The starting design is an 87-residue minibinder with three helices, set against DMP19 C-terminal domain-containing protein, a DNA mimic protein from Gammaproteobacteria.

Target sequence: MNSEQAFEKSLLALEEKGFDGIREPERVLATIWSVEAEVNNGGFDQLFYNSAGDVAFYAAKALQSIGAYEMAAISQRALDLFGENGPPKDRDVRVEKLEKISEVNEEYLNQLDYDFTEYPDDIIELLSIYVQSNF

Starting binder: MSEEEKRELRIELLEANLEMLAKRREAWRIPREGGDEEEYERAMALYRRAKERLREVKRRAPKEGLPTDHEGPNEEEIREEYERLKR

Structure prediction before any mutation:
Amino acid sequence: MNSEQAFEKSLLALEEKGFDGIREPERVLATIWSVEAEVNNGGFDQLFYNSAGDVAFYAAKALQSIGAYEMAAISQRALDLFGENGPPKDRDVRVEKLEKISEVNEEYLNQLDYDFTEYPDDIIELLSIYVQSNF
Amino acid sequence: MSEEEKRELRIELLEANLEMLAKRREAWRIPREGGDEEEYERAMALYRRAKERLREVKRRAPKEGLPTDHEGPNEEEIREEYERLKR
């Protein structure tokens, strides 16, 4: 199974069974897909604002699981802006907190967006290896 | 929403997203090419406004019409979809 097929399987599984009802590799891929899509298209602010933010709490762990340690650290810094418990799963609560966070931390978030989209880890290769071992 | 209203909103979302990415690119370019802080601050202000416009458009989108699926994660793919819908 290639990475694209694994992403599709993982996103379908998440939709059908929910985050807690799927396998760990499926959580990892579905989270990474969502984080990449949102951060590339609109930054961490967009990730937390959109429904994909419901899995954003898992971003750093998912990236660590495939060995993307630099991108995991960048993601953790963004998550830490919400405090010890990370971004709330409830979107309304999360968006309310996000508005102040984004206002106060504009330059910091802009730097994190830049750092993430520089792709300091070879995520294509890391995902390929992870998928071969786990799918 | 009607099918035409969904299409028009989708076009508006893609256009706002493309504008935001263009402003981000310009803001990121300035410090690398030796621009001064005043130029950077102006570019960041434009980028900030573009982000707020995109968020405003998203507040109007129906649940099923969110534009953030990974189908087009980069500017070229977003532009291709925008051009397709405009045809």

Binder helix 1 runs from target N40 and N41 to target N110, D113 and Y114. Helix 2 offers arginines to target D45 and E106, while a loop reaches target W33 and A37 and helix 3 rests on target N41. All structures and binding effects here are calculated, and only experiments could confirm them. Each mutant is built on, and compared with, the best design so far, called the baseline.

## Mutant 1: N17H

Binder N17, on helix 1, hydrogen-bonds to the backbone of target N41. What happens when histidine takes its place?

Result: Predicted affinity is essentially unchanged, and the baseline stays. Histidine makes the same bond, suggesting that either side chain can serve as the donor.

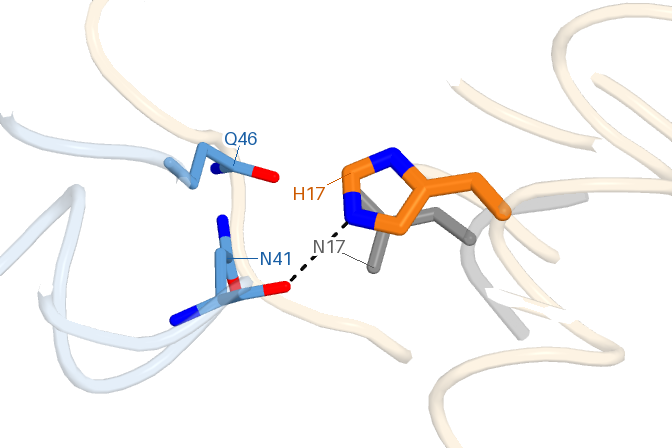
N17H near target N41 and Q46, with the old side chain gray, the new one orange and target residues blue. These views use one predicted model apiece and draw its polar contacts as dashes; a bond that most other predictions lack is treated as absent in the text.

## Mutant 2: L21M, L66R

Binder L21, on helix 1, packs against target N41, while loop residue L66 has no stable target contact. How do methionine and arginine fare here?

Result: The calculation disfavors the pair. Methionine still meets target N41 and arginine finds no partner, but binder M44 loses its packing on target N110. The binder may shift slightly, though neither mutation can be singled out.

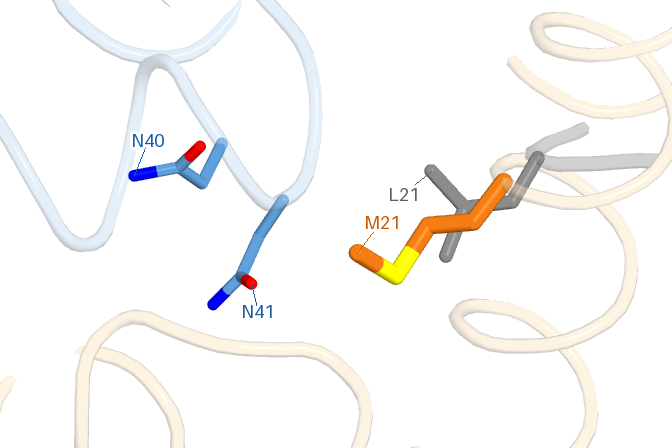
L21M beside target N40 and N41.

## Mutant 3: N17K, M44I

Binder N17 bonds to the target N41 backbone, and M44, on helix 2, lies against target N110. What do lysine and isoleucine do in these places?

Result: Predicted affinity falls sharply, and no reliable binding arrangement emerges. Lysine may be too long for the backbone bond, or branched isoleucine may suit the helix less well than methionine. Both explanations are guesses.

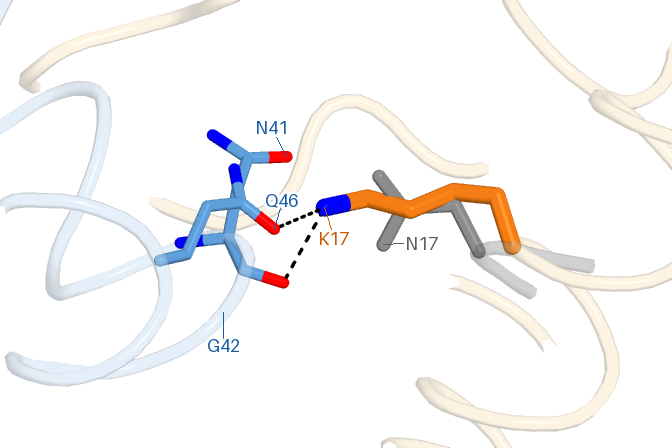
N17K with target N41, G42 and Q46.

## Mutant 4: M20W

Binder M20, on helix 1, only grazes target N41 and G42. How does a much larger side chain affect this spot?

Result: The calculation strongly disfavors it. Tryptophan packs on target G42, but binder Y40 and M44 lose contact with target N110, and binder R55 leaves target Y49. The rigid ring probably pushes the binder out of position, at a cost that new contacts elsewhere do not repay.

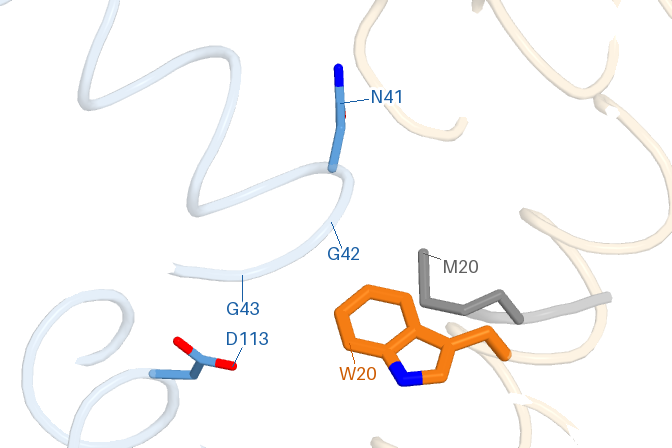
M20W among target N41, G42, G43 and D113.

## Mutant 5: Y40N, H70V

Binder Y40, on helix 2, hydrogen-bonds to target E107 and N110, and loop residue H70 packs on target W33 and A37. What follows when both become smaller?

Result: Predicted affinity falls. The asparagine makes no lasting contact, and the valine merely brushes target N41. Both seem too short to reach the former partners, though their separate costs are unknown.

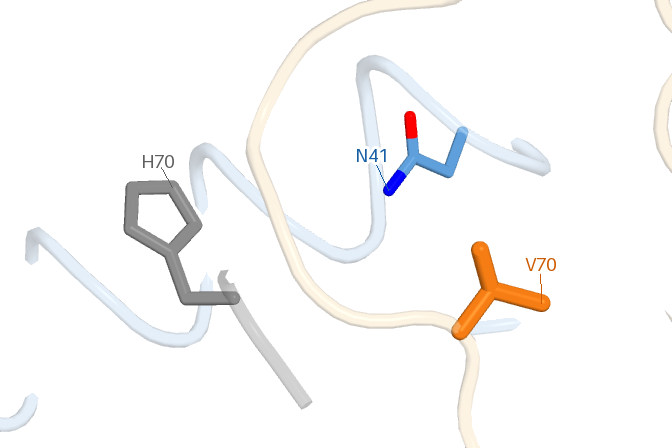
H70V near target N41, with the old binder overlaid on the new pose.

## Mutant 6: P31R, Y47K

Binder P31, on helix 1, has no stable target contact, and Y47, on helix 2, skims target N110 and D113. What comes of a positive charge at each?

Result: The calculation favors this mutant, which becomes the baseline. Binder R31 forms a salt bridge with target E107, K47 hydrogen-bonds to target N110, and K51 pairs with target D45, although some other contacts lapse. Long, basic side chains plausibly suit this acidic surface, and removing proline may also steady the helix.

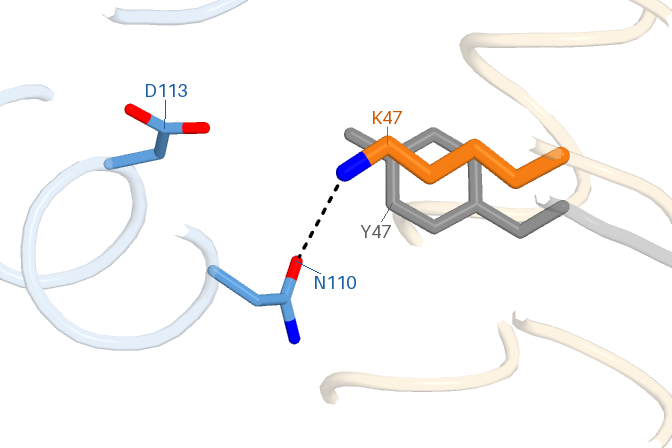
Y47K beside target N110 and D113.

## Mutant 7: T68V

Binder T68 sits in the loop without a persistent target contact. Does exchanging its hydroxyl for a methyl group matter?

Result: Predicted affinity rises, and V68 joins the baseline. Valine has no steady partner in this model either, but binder D69 now packs on target S51 and the binder E75 backbone bonds to target N41. The benefit may be indirect, through the way the loop settles.

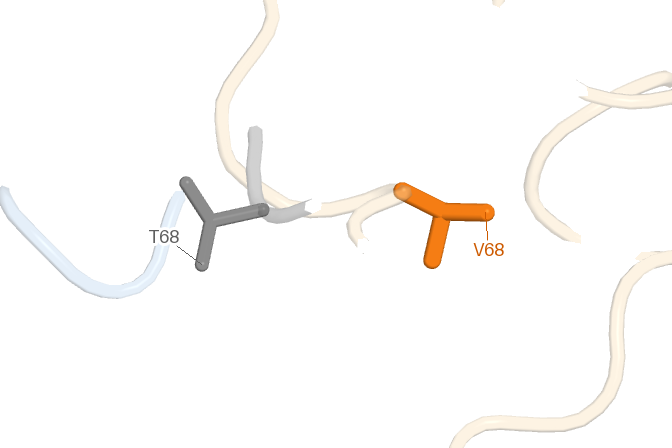
T68V, with the old binder overlaid on the new pose and no target residue close enough to draw.

## Mutant 8: K47Y, E52A, H70P

Binder K47 bonds to target N110, E52 on helix 2 has no regular target partner, and H70 now just grazes target E38. How does the design respond to changing all three?

Result: Predicted affinity drops steeply. Tyrosine gives up the bond to target N110, alanine contacts nothing, and proline touches the target only lightly. The salt bridge from binder K51 to target D45 also disappears. These losses may contribute, but the blame cannot be divided.

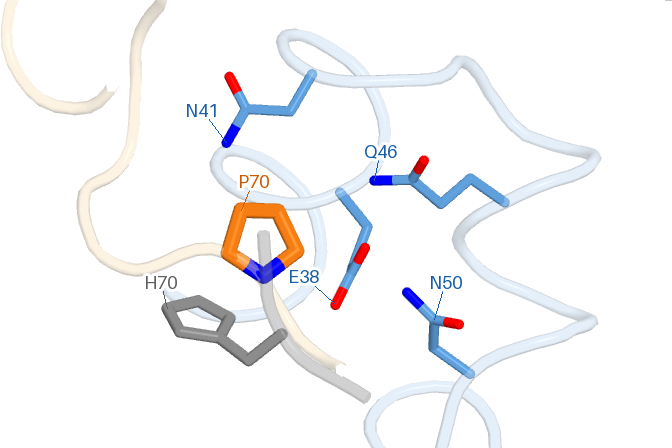
H70P near target E38, N41, Q46 and N50.

## Mutant 9: R24E, R55Y

Binder R24, on helix 1, bonds to the backbone of target V39 and N40. R55, on helix 2, pairs with target D45 and packs on target Y49. What do glutamate and tyrosine make of these sites?

Result: The mutant is heavily disfavored by the calculation, which finds no dependable pose. Glutamate cannot donate hydrogen bonds to backbone carbonyls, and tyrosine cannot form a salt bridge, so either change could remove an anchor.

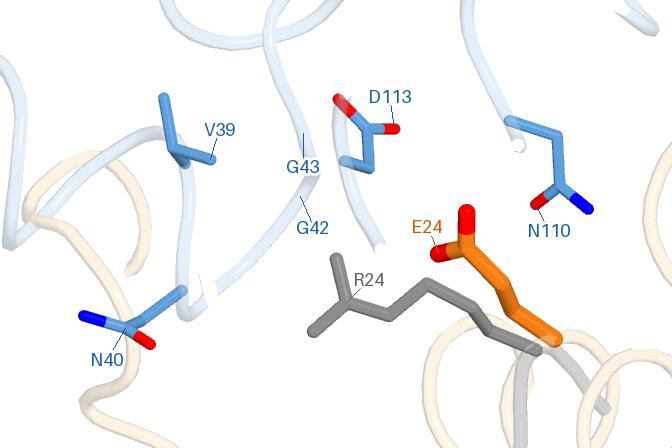
R24E overlaid on the earlier design's pose, near target V39, N40 and D113.

## Mutant 10: R32N, L54Q, E75R

Binder R32 (helix 1) and L54 (helix 2) lightly touch target Y114 and Q46, respectively, and the E75 backbone (helix 3) bonds to target N41. Which way does this trio move the prediction?

Result: Predicted affinity falls. Asparagine packs on target Y114 and glutamine stays marginal, but position 75 loses its bond. Binder D69 also loses bonds to target S51 and R91, so a disturbed loop may be responsible.

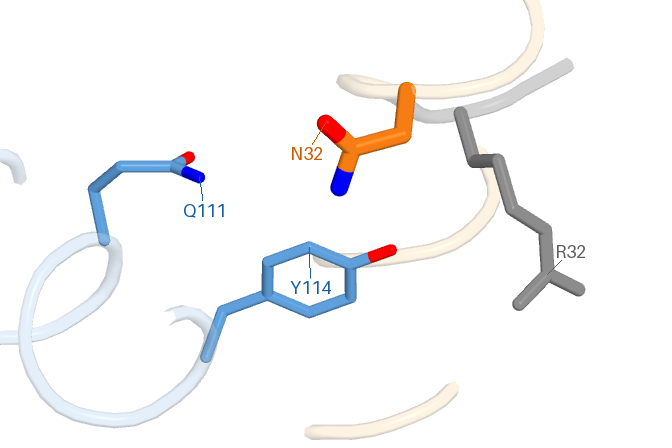
R32N with target Q111 and Y114.

## Mutant 11: Y40H, R55H

Binder Y40 bonds to target E107 and N110, while R55 engages target D45 and Y49. How does histidine perform in both roles?

Result: Predicted affinity falls a long way, with no trustworthy pose. Histidine is shorter than either residue and mostly uncharged. The shared loss of R55 here and in mutant 9 suggests that its salt bridge matters, although it is never changed alone.

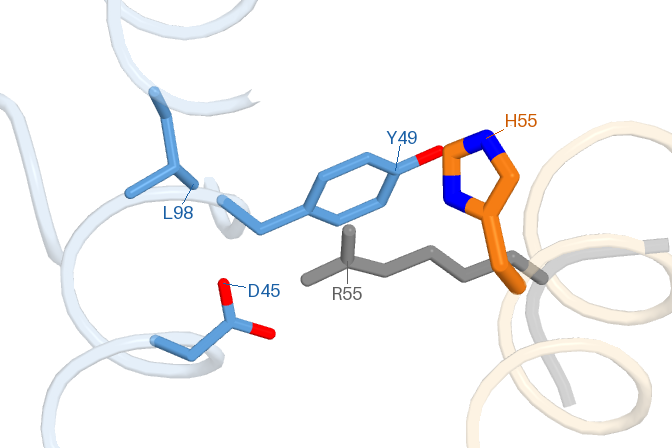
R55H overlaid on the earlier design's pose, near target D45, Y49 and L98.

## Mutant 12: K47Y, P62D

Binder K47 bonds to target N110, and P62, on helix 2, has no consistent target contact. What happens with tyrosine restored and aspartate introduced?

Result: This pair is favored by the calculation and carried forward. Binder D62 packs on and hydrogen-bonds to target Y49, and forms a salt bridge with target R91, a basic spot on an acidic face. Y47 makes little contact, but binder K51 now bonds to target N110, and R32 pairs with target E118. Aspartate is the likelier contributor, though it is not tested alone.

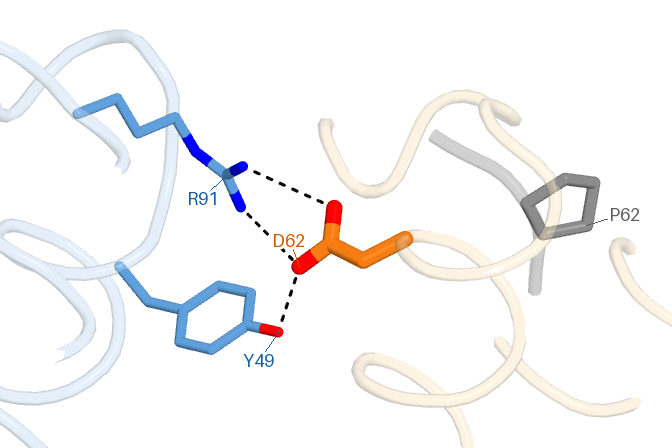
P62D with target Y49 and R91, the old binder overlaid on the new pose.

## Mutant 13: N17H

Binder N17 still bonds to the target N41 backbone. Does histidine behave differently on the current baseline?

Result: The calculation shows no clear preference, so asparagine stays. Histidine keeps the backbone bond and adds one to target Q46, a reminder that an extra hydrogen bond need not raise predicted affinity.

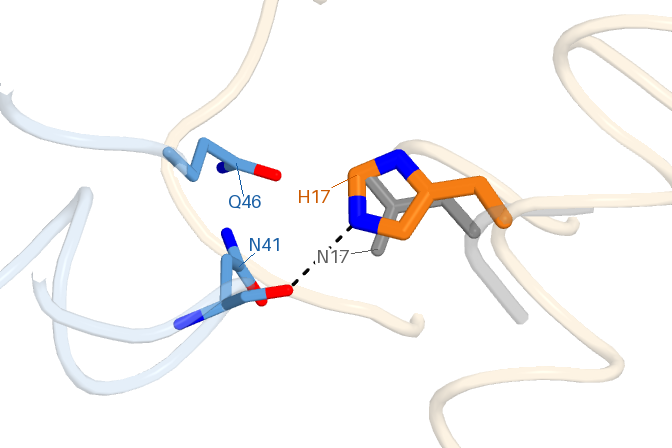
N17H alongside target N41 and Q46.

## Mutant 14: H70P

Binder H70 now hydrogen-bonds to target E38 and N41 and packs on the latter. What does proline do on its own?

Result: Predicted affinity falls. Proline has no polar side chain to make those bonds and only brushes target N50, which probably explains the cost in this setting.

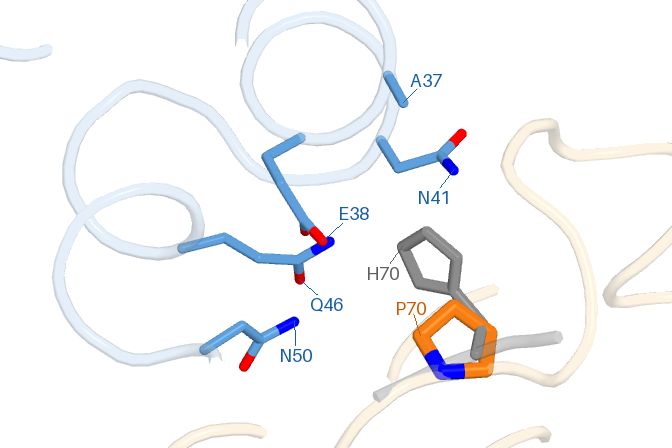
H70P amid target E38, N41 and N50.

## Mutant 15: R48K, K58D, E75P

On helix 2, binder R48 packs on target E106 and pairs with target E107, while K58 bonds to target Q46 and packs on target Y49. The binder E75 backbone bonds to target N41. How do lysine, aspartate and proline compare?

Result: The calculation disfavors them by a wide margin. Lysine loses the salt bridge, aspartate keeps only the packing, and proline, which lacks a backbone NH, makes no contact. Binder N17 and R32 lose contacts too, suggesting that the disruption spreads across the interface.

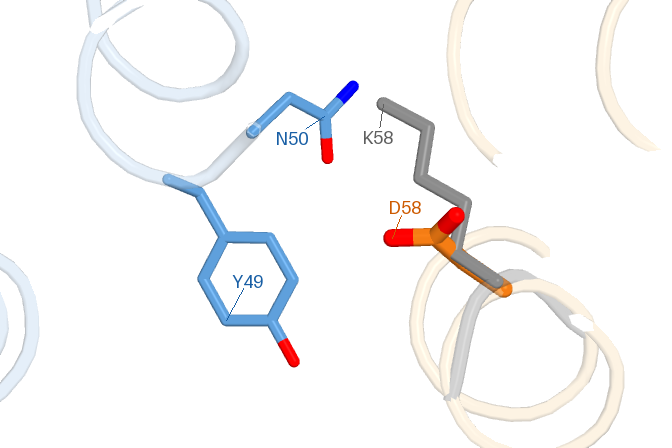
K58D near target Y49 and N50, with the old binder overlaid on the new pose.

## Mutant 16: W28R, H70Y, G72S

Binder W28, on helix 1, lies across target D113, Y114 and T117. In the loop, H70 bonds to target E38 and N41, and G72 grazes target N41. What is the effect of replacing all three?

Result: Predicted affinity falls substantially. Arginine reaches target Y114 and T117 but not D113, tyrosine makes only glancing contact, and serine makes none. Binder R32 also lets go of target Y114 and E118. Tryptophan's broad ring may be hard to replace, though the loop mutations could share the blame.

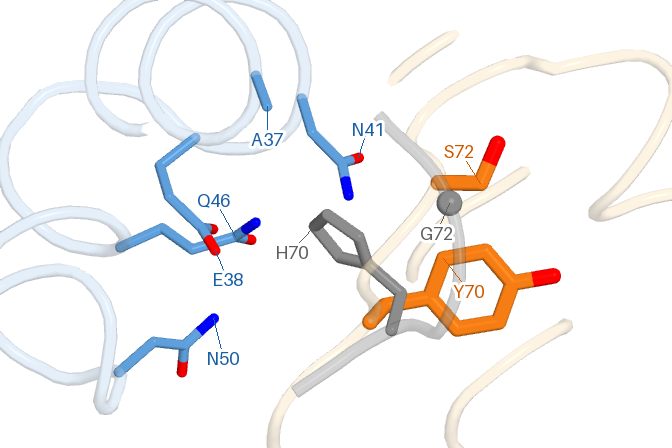
H70Y and G72S near target E38, N41 and N50.

## Mutant 17: N17H, A61H, H70P

Binder N17 bonds to the target N41 backbone, A61 on helix 2 has no stable target contact, and H70 bonds to target E38 and N41. What do these mutations do together?

Result: Predicted affinity rises, making this the new baseline. Binder H17 bonds to target N41 and Q46, H61 finds no steady partner, and P70 makes only faint contact. The contacts do not explain the gain. Since N17H alone is neutral and H70P alone is disfavored, it presumably comes from A61H or from the combination.

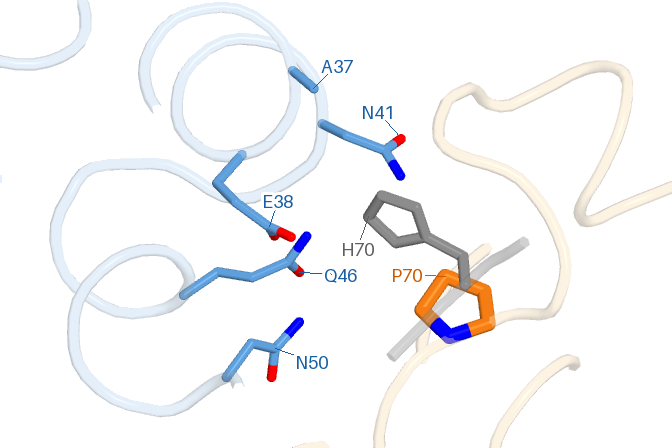
H70P with target E38, N41, Q46 and N50.

## What the target wants

Mutant 17 is the best design overall, strongly favored over the start and modelled with a confident interface. It carries N17H, P31R, A61H, P62D, T68V and H70P, with position 47 back at tyrosine.

Final binder: MSEEEKRELRIELLEAHLEMLAKRREAWRIRREGGDEEEYERAMALYRRAKERLREVKRRHDKEGLPVDPEGPNEEEIREEYERLKR

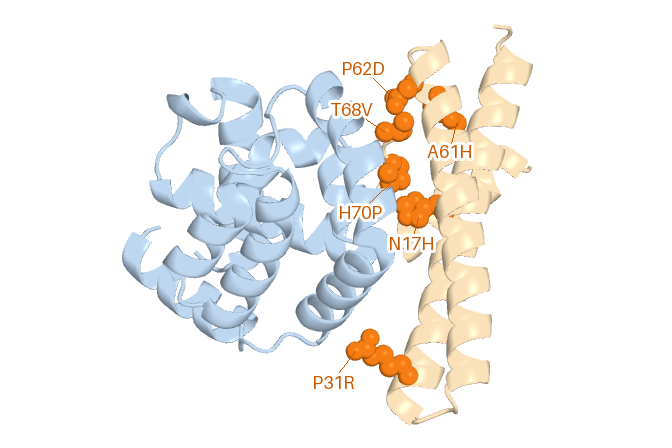
The final complex, with the target pale blue, the binder pale orange and side chains that differ from the start as orange spheres.

The predictions favor long, basic side chains facing the target's acids: binder R55 at target D45 and E99, R59 at E99, R48 at E107, and R32 at E118. Target R91 invites the opposite charge, supplied by binder D62. The target backbone from V39 to N41 suits hydrogen-bond donors, with arginine at binder position 24 and histidine or asparagine at 17. Target N110 takes a bond from binder K51 and packing from M44.

Packing centers on two target tyrosines. Target Y114 is covered by binder W28, R31 and R32, and target Y49 by binder R55, K58, D62 and V68.

The calculations argue against tryptophan at binder position 20 and, less directly, against combinations that replace R24, W28, R48 or R55 or shrink Y40. Proline at binder position 70 is disfavored alone yet belongs to the best design, so such loop mutations are best judged together with the changes that accompany them.